# Shaping a minibinder for an Ectobacillus SCP2 domain

The target is an SCP2 domain-containing protein from Ectobacillus, possibly just one domain of it. Its site combines an exposed strand edge with a helical surface of leucines, tyrosines and charged side chains.

Target sequence: MISLLQSFAMHAQGQEHLKPLLPKQERAVSFRFGGESCTIRLSQQGITVSEGEESVEVVTVQQEEDLQKLLAGAVRMQPLLRRKGMVYTGTYRTLLLLESLFYVSQPLEQGA

The binder has 83 residues and meets this site with a short strand and two helices.

Starting sequence: ANESFKLIFQTPEEIKKDKKEWFQILQKVFKKFEKVLEKEAKKEKKGKKRKKEKEKKAKKKIARLARKIIKKIIELKESLARA

Computed backbone of the complex, before any changes:
Amino acid sequence: MISLLQSFAMHAQGQEHLKPLLPKQERAVSFRFGGESCTIRLSQQGITVSEGEESVEVVTVQQEEDLQKLLAGAVRMQPLLRRKGMVYTGTYRTLLLLESLFYVSQPLEQGA
Amino acid sequence: ANESFKLIFQTPEEIKKDKKEWFQILQKVFKKFEKVLEKEAKKEKKGKKRKKEKEKKAKKKIARLARKIIKKIIELKESLARA
């Protein structure tokens, strides 16, 4: 899980069109999967990922495949929440940020 | 009443403000990519056949990417307007 978010963070920082979506003040969001947790921090200064649950705003991932699709921009986050592929607790502003950021971000080029 | 997510630390008024502000952000990104497509369309009309094939493929890829992003931004804007 953390490696997926770290890869997204590295790739997303190189995408100039994402800058208007990023907040001036850092927002931290924690992700839970299979008893593991990490925290992604989003701001105009950058995107970083660390181990542990360090935010009260939390995404709980049920299937790693759904996280992979979300981070690739293949699905929007709100449909995943509606189908209970993910659970989210936090502010609406952070939900909008996450959904737009992941959906508008272009996926990593996949060399096999 | 949404069991799949729980909004915390926000009043209904703050939620309305966040929707409005986020829509304006999405509109800004949308307009940015519309300008990219307009710029690429003008270059194609004025383009000479003597351009390198490499440059032509790169421009085609940029235009395709911009259209994909615009489509996604439109979907996000529509989802937000209905919420």

All structures and shifts in binding described here are predictions, not measurements. Each trial changes binder residues and is compared with the baseline, the best design so far.

## The helices and their flanks

Trial 1. What happens with A1N, W22Q and A58R? Binder Trp22 lies against target Leu21, Arg93, Leu96 and Leu97 and hydrogen-bonds to Ser100; neither alanine makes steady contact.

Result: Predicted binding is essentially unchanged, and the baseline stays. Gln22 hydrogen-bonds to target Arg93 and Ser100 and still touches Leu96, so polar contacts may offset the lost ring.

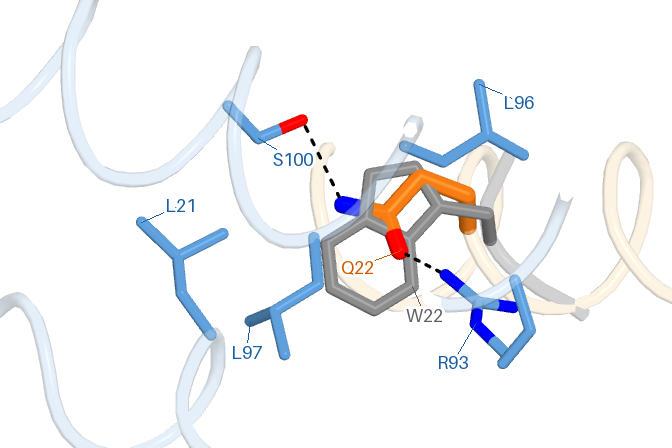
W22Q beside target Leu21, Arg93, Leu96 and Ser100, with the old side chain gray, the new orange and target residues blue. In every panel, a dashed line is a polar contact in that particular model; a bond that most other predictions lack is treated as absent in the text.

Trial 2. How do E3R, E21K and I69E fare? Binder Glu21 forms a salt bridge with target Arg93, Ile69 rests on target His17 and Gln106, and Glu3 has no steady partner.

Result: The variant ranks far lower and cannot be placed reliably. A lysine facing target Arg93 could repel it, though the other new charges may also matter.

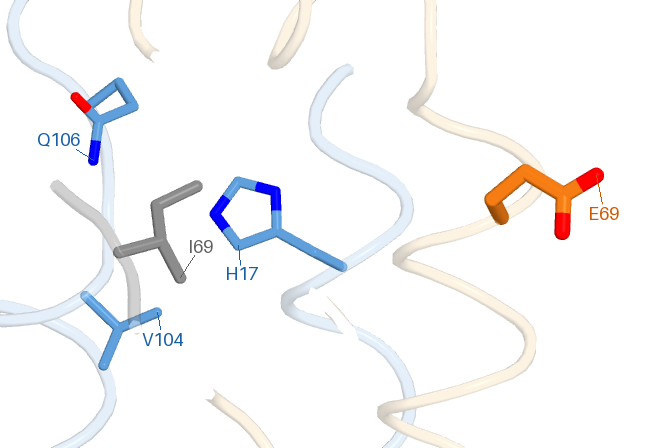
I69E overlaid on the baseline pose, near target His17, Val104 and Gln106.

Trial 3. What about I15V, K68R and L76F? Binder Ile15 touches target Tyr92, Lys68 grazes target Gln106, and Leu76 sits among target Arg76, Glu99, Ser100 and Tyr103.

Result: Predicted binding is reduced. Val15 keeps its partner, Arg68 hydrogen-bonds to target Gln106, and Phe76 additionally reaches target Val104. These contacts do not explain the decline.

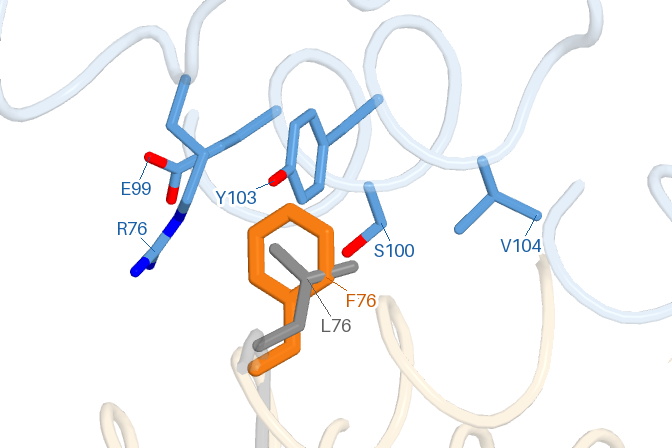
L76F among target Arg76, Glu99, Ser100, Tyr103 and Val104.

Trial 4. What follows from E21M, K32H and K68S? Binder Glu21 pairs with target Arg93, while the lysines brush target Glu16 and Gln106, respectively.

Result: The design scores far below the baseline, with no dependable binding geometry. Methionine cannot form the salt bridge, a plausible cause given how little the lysines touch.

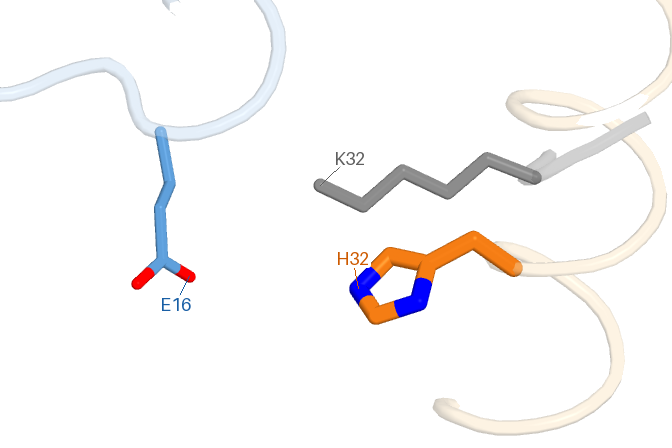
K32H overlaid on the baseline pose, beside target Glu16.

## The strand, its loops and the helical face

Trial 5. Where do S4D, L65I and S79Y lead? Binder loop residue Ser4 hydrogen-bonds to the target backbone at Leu81 and Tyr88. In the second helix, Leu65 meets target Gln106 and Ser79 hydrogen-bonds to target Arg76.

Result: The variant ranks about level. Asp4 and Tyr79 lean on target Arg82 and Arg76, respectively, while Ile65 only skims its partner. New packing may compensate for the lost hydrogen bonds.

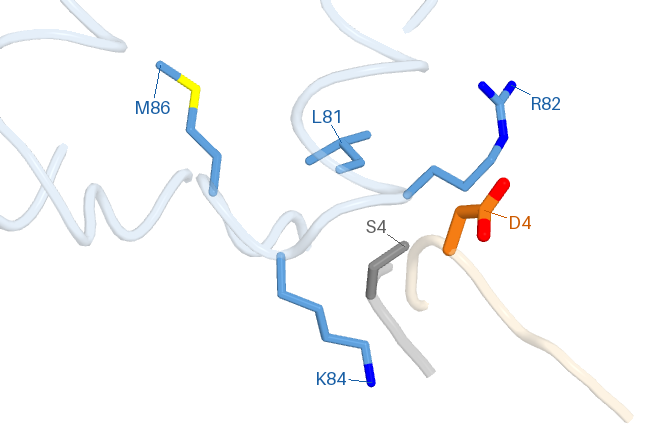
S4D near target Leu81, Arg82, Lys84 and Met86.

Trial 6. What do E3D, L7I and K19N do? Binder Leu7, on the strand, and Lys19, on the first helix, both touch target Tyr92; Glu3 lacks a lasting contact.

Result: Predicted binding stays about the same. Ile7 and Asn19 both retain target Tyr92, the latter adding a hydrogen bond, which suggests this ring accepts varied neighbors.

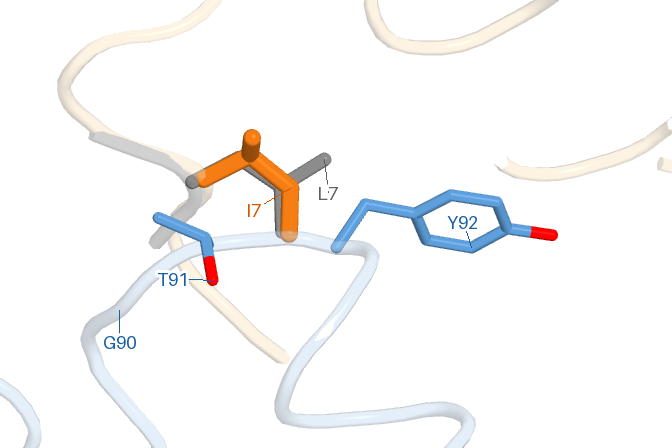
L7I beside target Gly90, Thr91 and Tyr92.

Trial 7. How do L7V, I8L and I69Q compare? Binder Leu7 contacts target Tyr92, Ile8 lies along target Thr89 and Gly90, and Ile69 meets target His17 and Gln106.

Result: This design ranks lower. Leu8 preserves its contacts, but Val7 hardly reaches target Tyr92, and Gln69 trades target His17 for a hydrogen bond to the Val104 backbone. Thinner nonpolar packing at either position may be responsible.

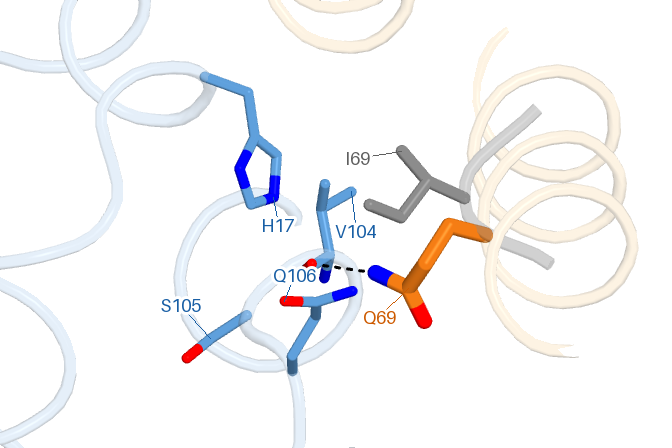
I69Q near target His17, Val104, Ser105 and Gln106.

Trial 8. What comes of F9Y, E21S and L26N? Binder Glu21 bridges to target Arg93, Phe9 grazes target Val56, and Leu26 lightly touches target Leu21 and Ser100.

Result: Predicted binding is sharply reduced, and the binder's placement is uncertain. Another large drop accompanies removal of Glu21, pointing to its salt bridge without isolating it.

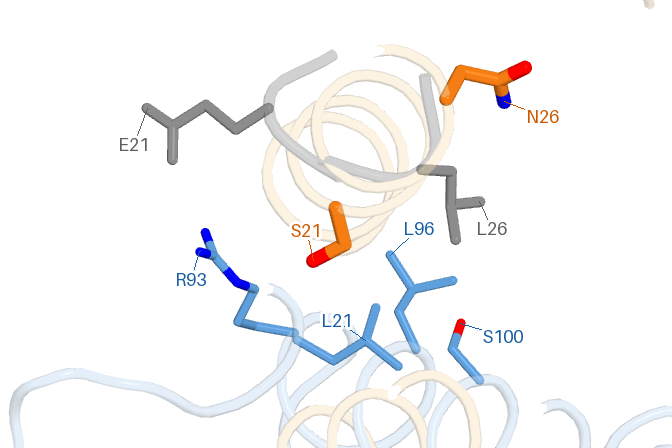
L26N and E21S overlaid on the baseline pose, with target Leu21, Arg93, Leu96 and Ser100.

## Along the two helices

Trial 9. What is the effect of I15A, K32Q and L80K? Binder Ile15 and Leu80 rest on target Tyr92 and Leu96, respectively, and Lys32 brushes target Glu16.

Result: The variant ranks far lower, without a trustworthy pose. Shrinking one hydrophobic side chain and charging another probably undermines packing on this nonpolar patch.

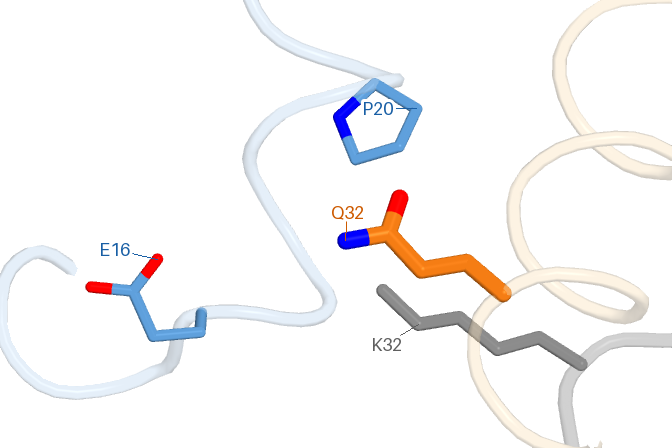
K32Q near target Glu16 and Pro20.

Trial 10. How does the binder respond to K19Y, K32N and K72F? Its Lys19 touches target Tyr92, and its Lys32 skims target Glu16. Its Lys72 lies against target Tyr103 and hydrogen-bonds to the backbone there and at Gly73.

Result: It scores below the baseline. Tyr19 adds target Leu96, Asn32 meets target His17 and Pro20, and Phe72 settles among target Arg76, Glu99, Ser100 and Tyr103. Losing the lysine's hydrogen bonds, along with binder Ile69's contacts, may outweigh this packing.

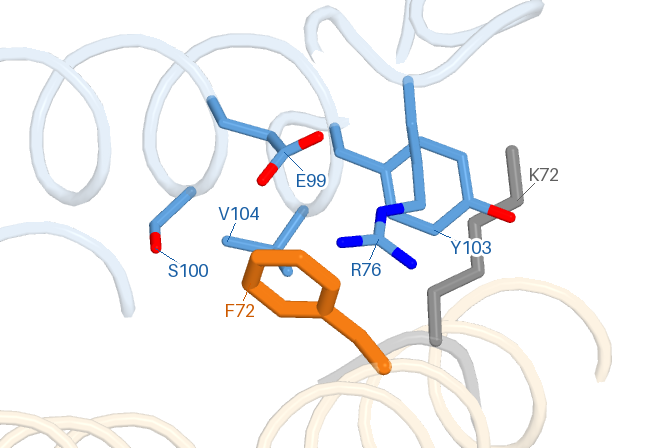
K72F with target Arg76, Glu99, Ser100 and Tyr103, the old binder overlaid on the new pose.

Trial 11. What about Q10A, D18N and K72E? Binder Gln10 touches target Thr91 and hydrogen-bonds to the Tyr92 backbone. Binder Asp18 forms a salt bridge with target Arg93, and Lys72 bonds to the target backbone.

Result: Predicted binding is greatly reduced, leaving no reliable pose. Glutamate cannot donate hydrogen bonds to backbone carbonyls as lysine does, one possible cause among these polar changes.

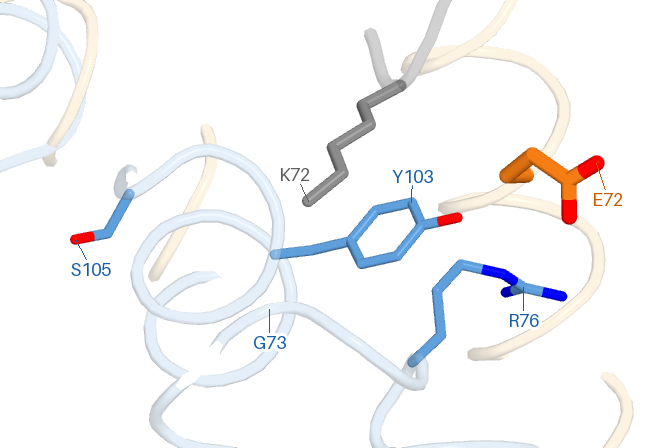
K72E overlaid on the baseline pose, near target Gly73, Arg76 and Tyr103.

Trial 12. What happens with L26F, K72L and L76F? Binder Leu26 grazes target Leu21 and Ser100, while Lys72 and Leu76 both adjoin target Tyr103.

Result: The design ranks lower. Phe26 gains packing against target Leu21, Ser100 and Val104, and Phe76 shifts to target Leu96. Binder positions 72 and 75 lose their hydrogen bonds, suggesting that hydrophobic bulk substitutes poorly for them.

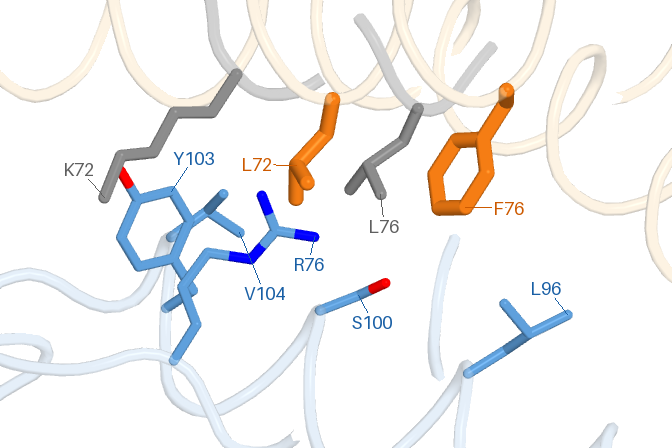
K72L and L76F with target Arg76, Leu96 and Tyr103, the old binder overlaid on the new pose.

Trial 13. Where do A1N, D18V and K32Y lead? Binder Asp18 pairs with target Arg93, Lys32 just reaches target Glu16, and Ala1 has no steady partner.

Result: Predicted binding is improved, and all three changes enter the baseline. Val18 lies against target Tyr92 and Arg93, Tyr32 meets target His17, and Asn1 remains free. Added packing at either site may explain the gain, with binder Glu21 still balancing the arginine's charge.

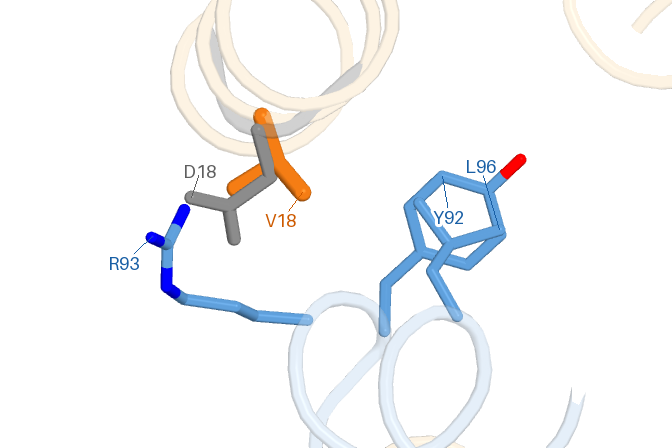
D18V beside target Tyr92, Arg93 and Leu96.

Trial 14. How do E3N, F33L and I73V fare? Binder Phe33 rests on target His17, Ile73 brushes target Val104, and Glu3 makes no lasting contact.

Result: The variant scores above the baseline and replaces it, carrying all three changes forward. Leu33 and Val73 keep the same partners, and Asn3 grazes target Lys84. Binder Tyr32 gains target Glu16 and binder Ile69 regains target His17, so smaller side chains may let the helices settle better.

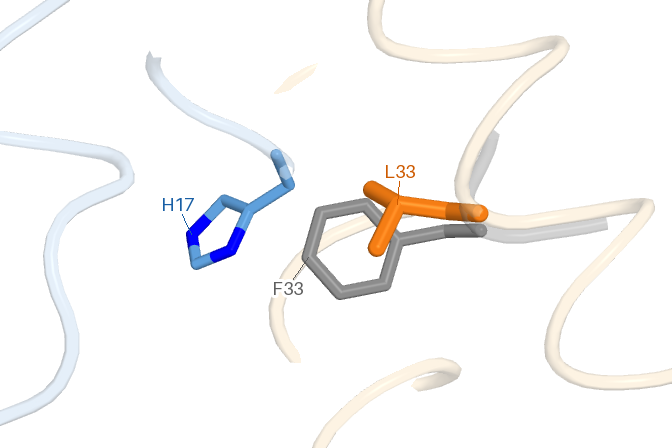
F33L beside target His17.

## The strand and helices together

Trial 15. What do L7P, L26N and K72R do? Binder Leu7 touches target Tyr92, Leu26 skims target Leu21 and Ser100, and Lys72 bonds to the backbone of target Gly73 and Tyr103.

Result: Predicted binding is reduced. Arg72 preserves those bonds and Asn26 remains peripheral, but Pro7 loses target Tyr92. Binder Phe5 also leaves target Leu81, and binder Trp22 loses its hydrogen bond. Proline, generally ill suited to strands, is a likely contributor.

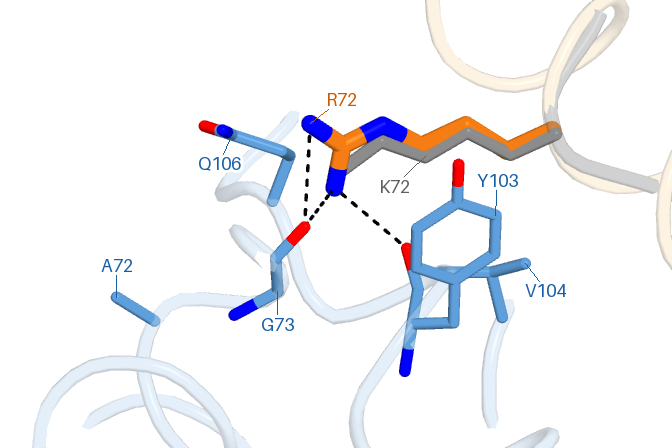
K72R near target Gly73, Tyr103 and Gln106.

Trial 16. What follows from F5W, K19M and W22I? Binder Phe5 nestles among target Leu81, Tyr88 and Leu95, Lys19 meets target Tyr92, and Trp22 covers target Leu21, Leu96, Leu97 and Ser100.

Result: The design ranks far lower, its placement unresolved. Tryptophan may crowd position 5, and Ile22 cannot hydrogen-bond to target Ser100 as both tryptophan and glutamine can.

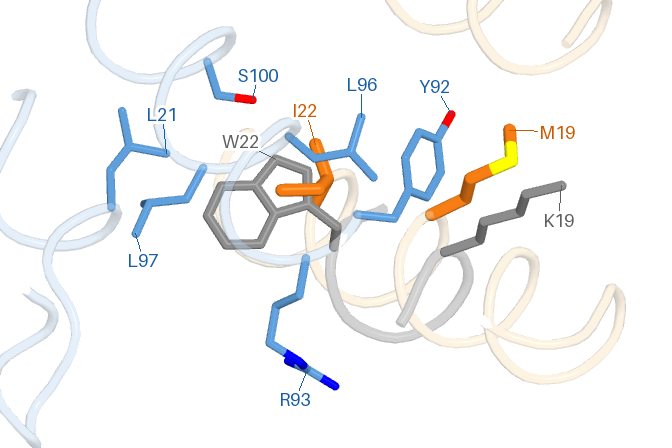
W22I and K19M with target Leu21, Tyr92, Leu96 and Ser100.

## The whole interface

The best design comes from trial 14. It carries A1N, E3N, D18V, K32Y, F33L and I73V, ranks higher than the start, and has a confidently predicted interface.

Final sequence: NNNSFKLIFQTPEEIKKVKKEWFQILQKVFKYLEKVLEKEAKKEKKGKKRKKEKEKKAKKKIARLARKIIKKVIELKESLARA

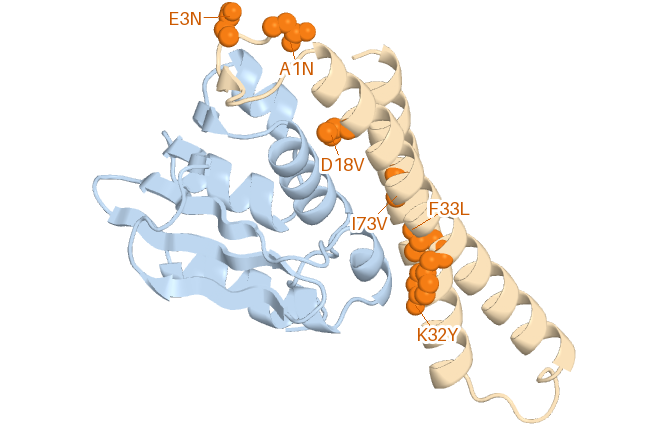
The final complex, with the target pale blue, the binder pale orange and side chains differing from the start as orange spheres.

What does this target want from a binder? Because changes come in groups, single-position preferences are inferences. The predictions favor a binder strand region whose backbone pairs with target Tyr88 and Gly90, with phenylalanine at position 5 and leucine or isoleucine at 7.

On the binder's first helix, they favor Glu21 facing target Arg93, hydrophobic Ile15 and Val18 beside target Tyr92, and tryptophan or glutamine at 22 bonding to target Ser100. Binder Tyr32 and Leu33 suit the surface around target His17. On the second helix, they favor nonpolar Ile69, Leu76 and Leu80, with Lys72 donating hydrogen bonds to the target backbone.

The changes to avoid are those suspected in lower-ranking designs: removing binder Glu21, putting valine or proline at 7, making 69 or 80 polar, placing phenylalanine at 76, or making 72 acidic or hydrophobic.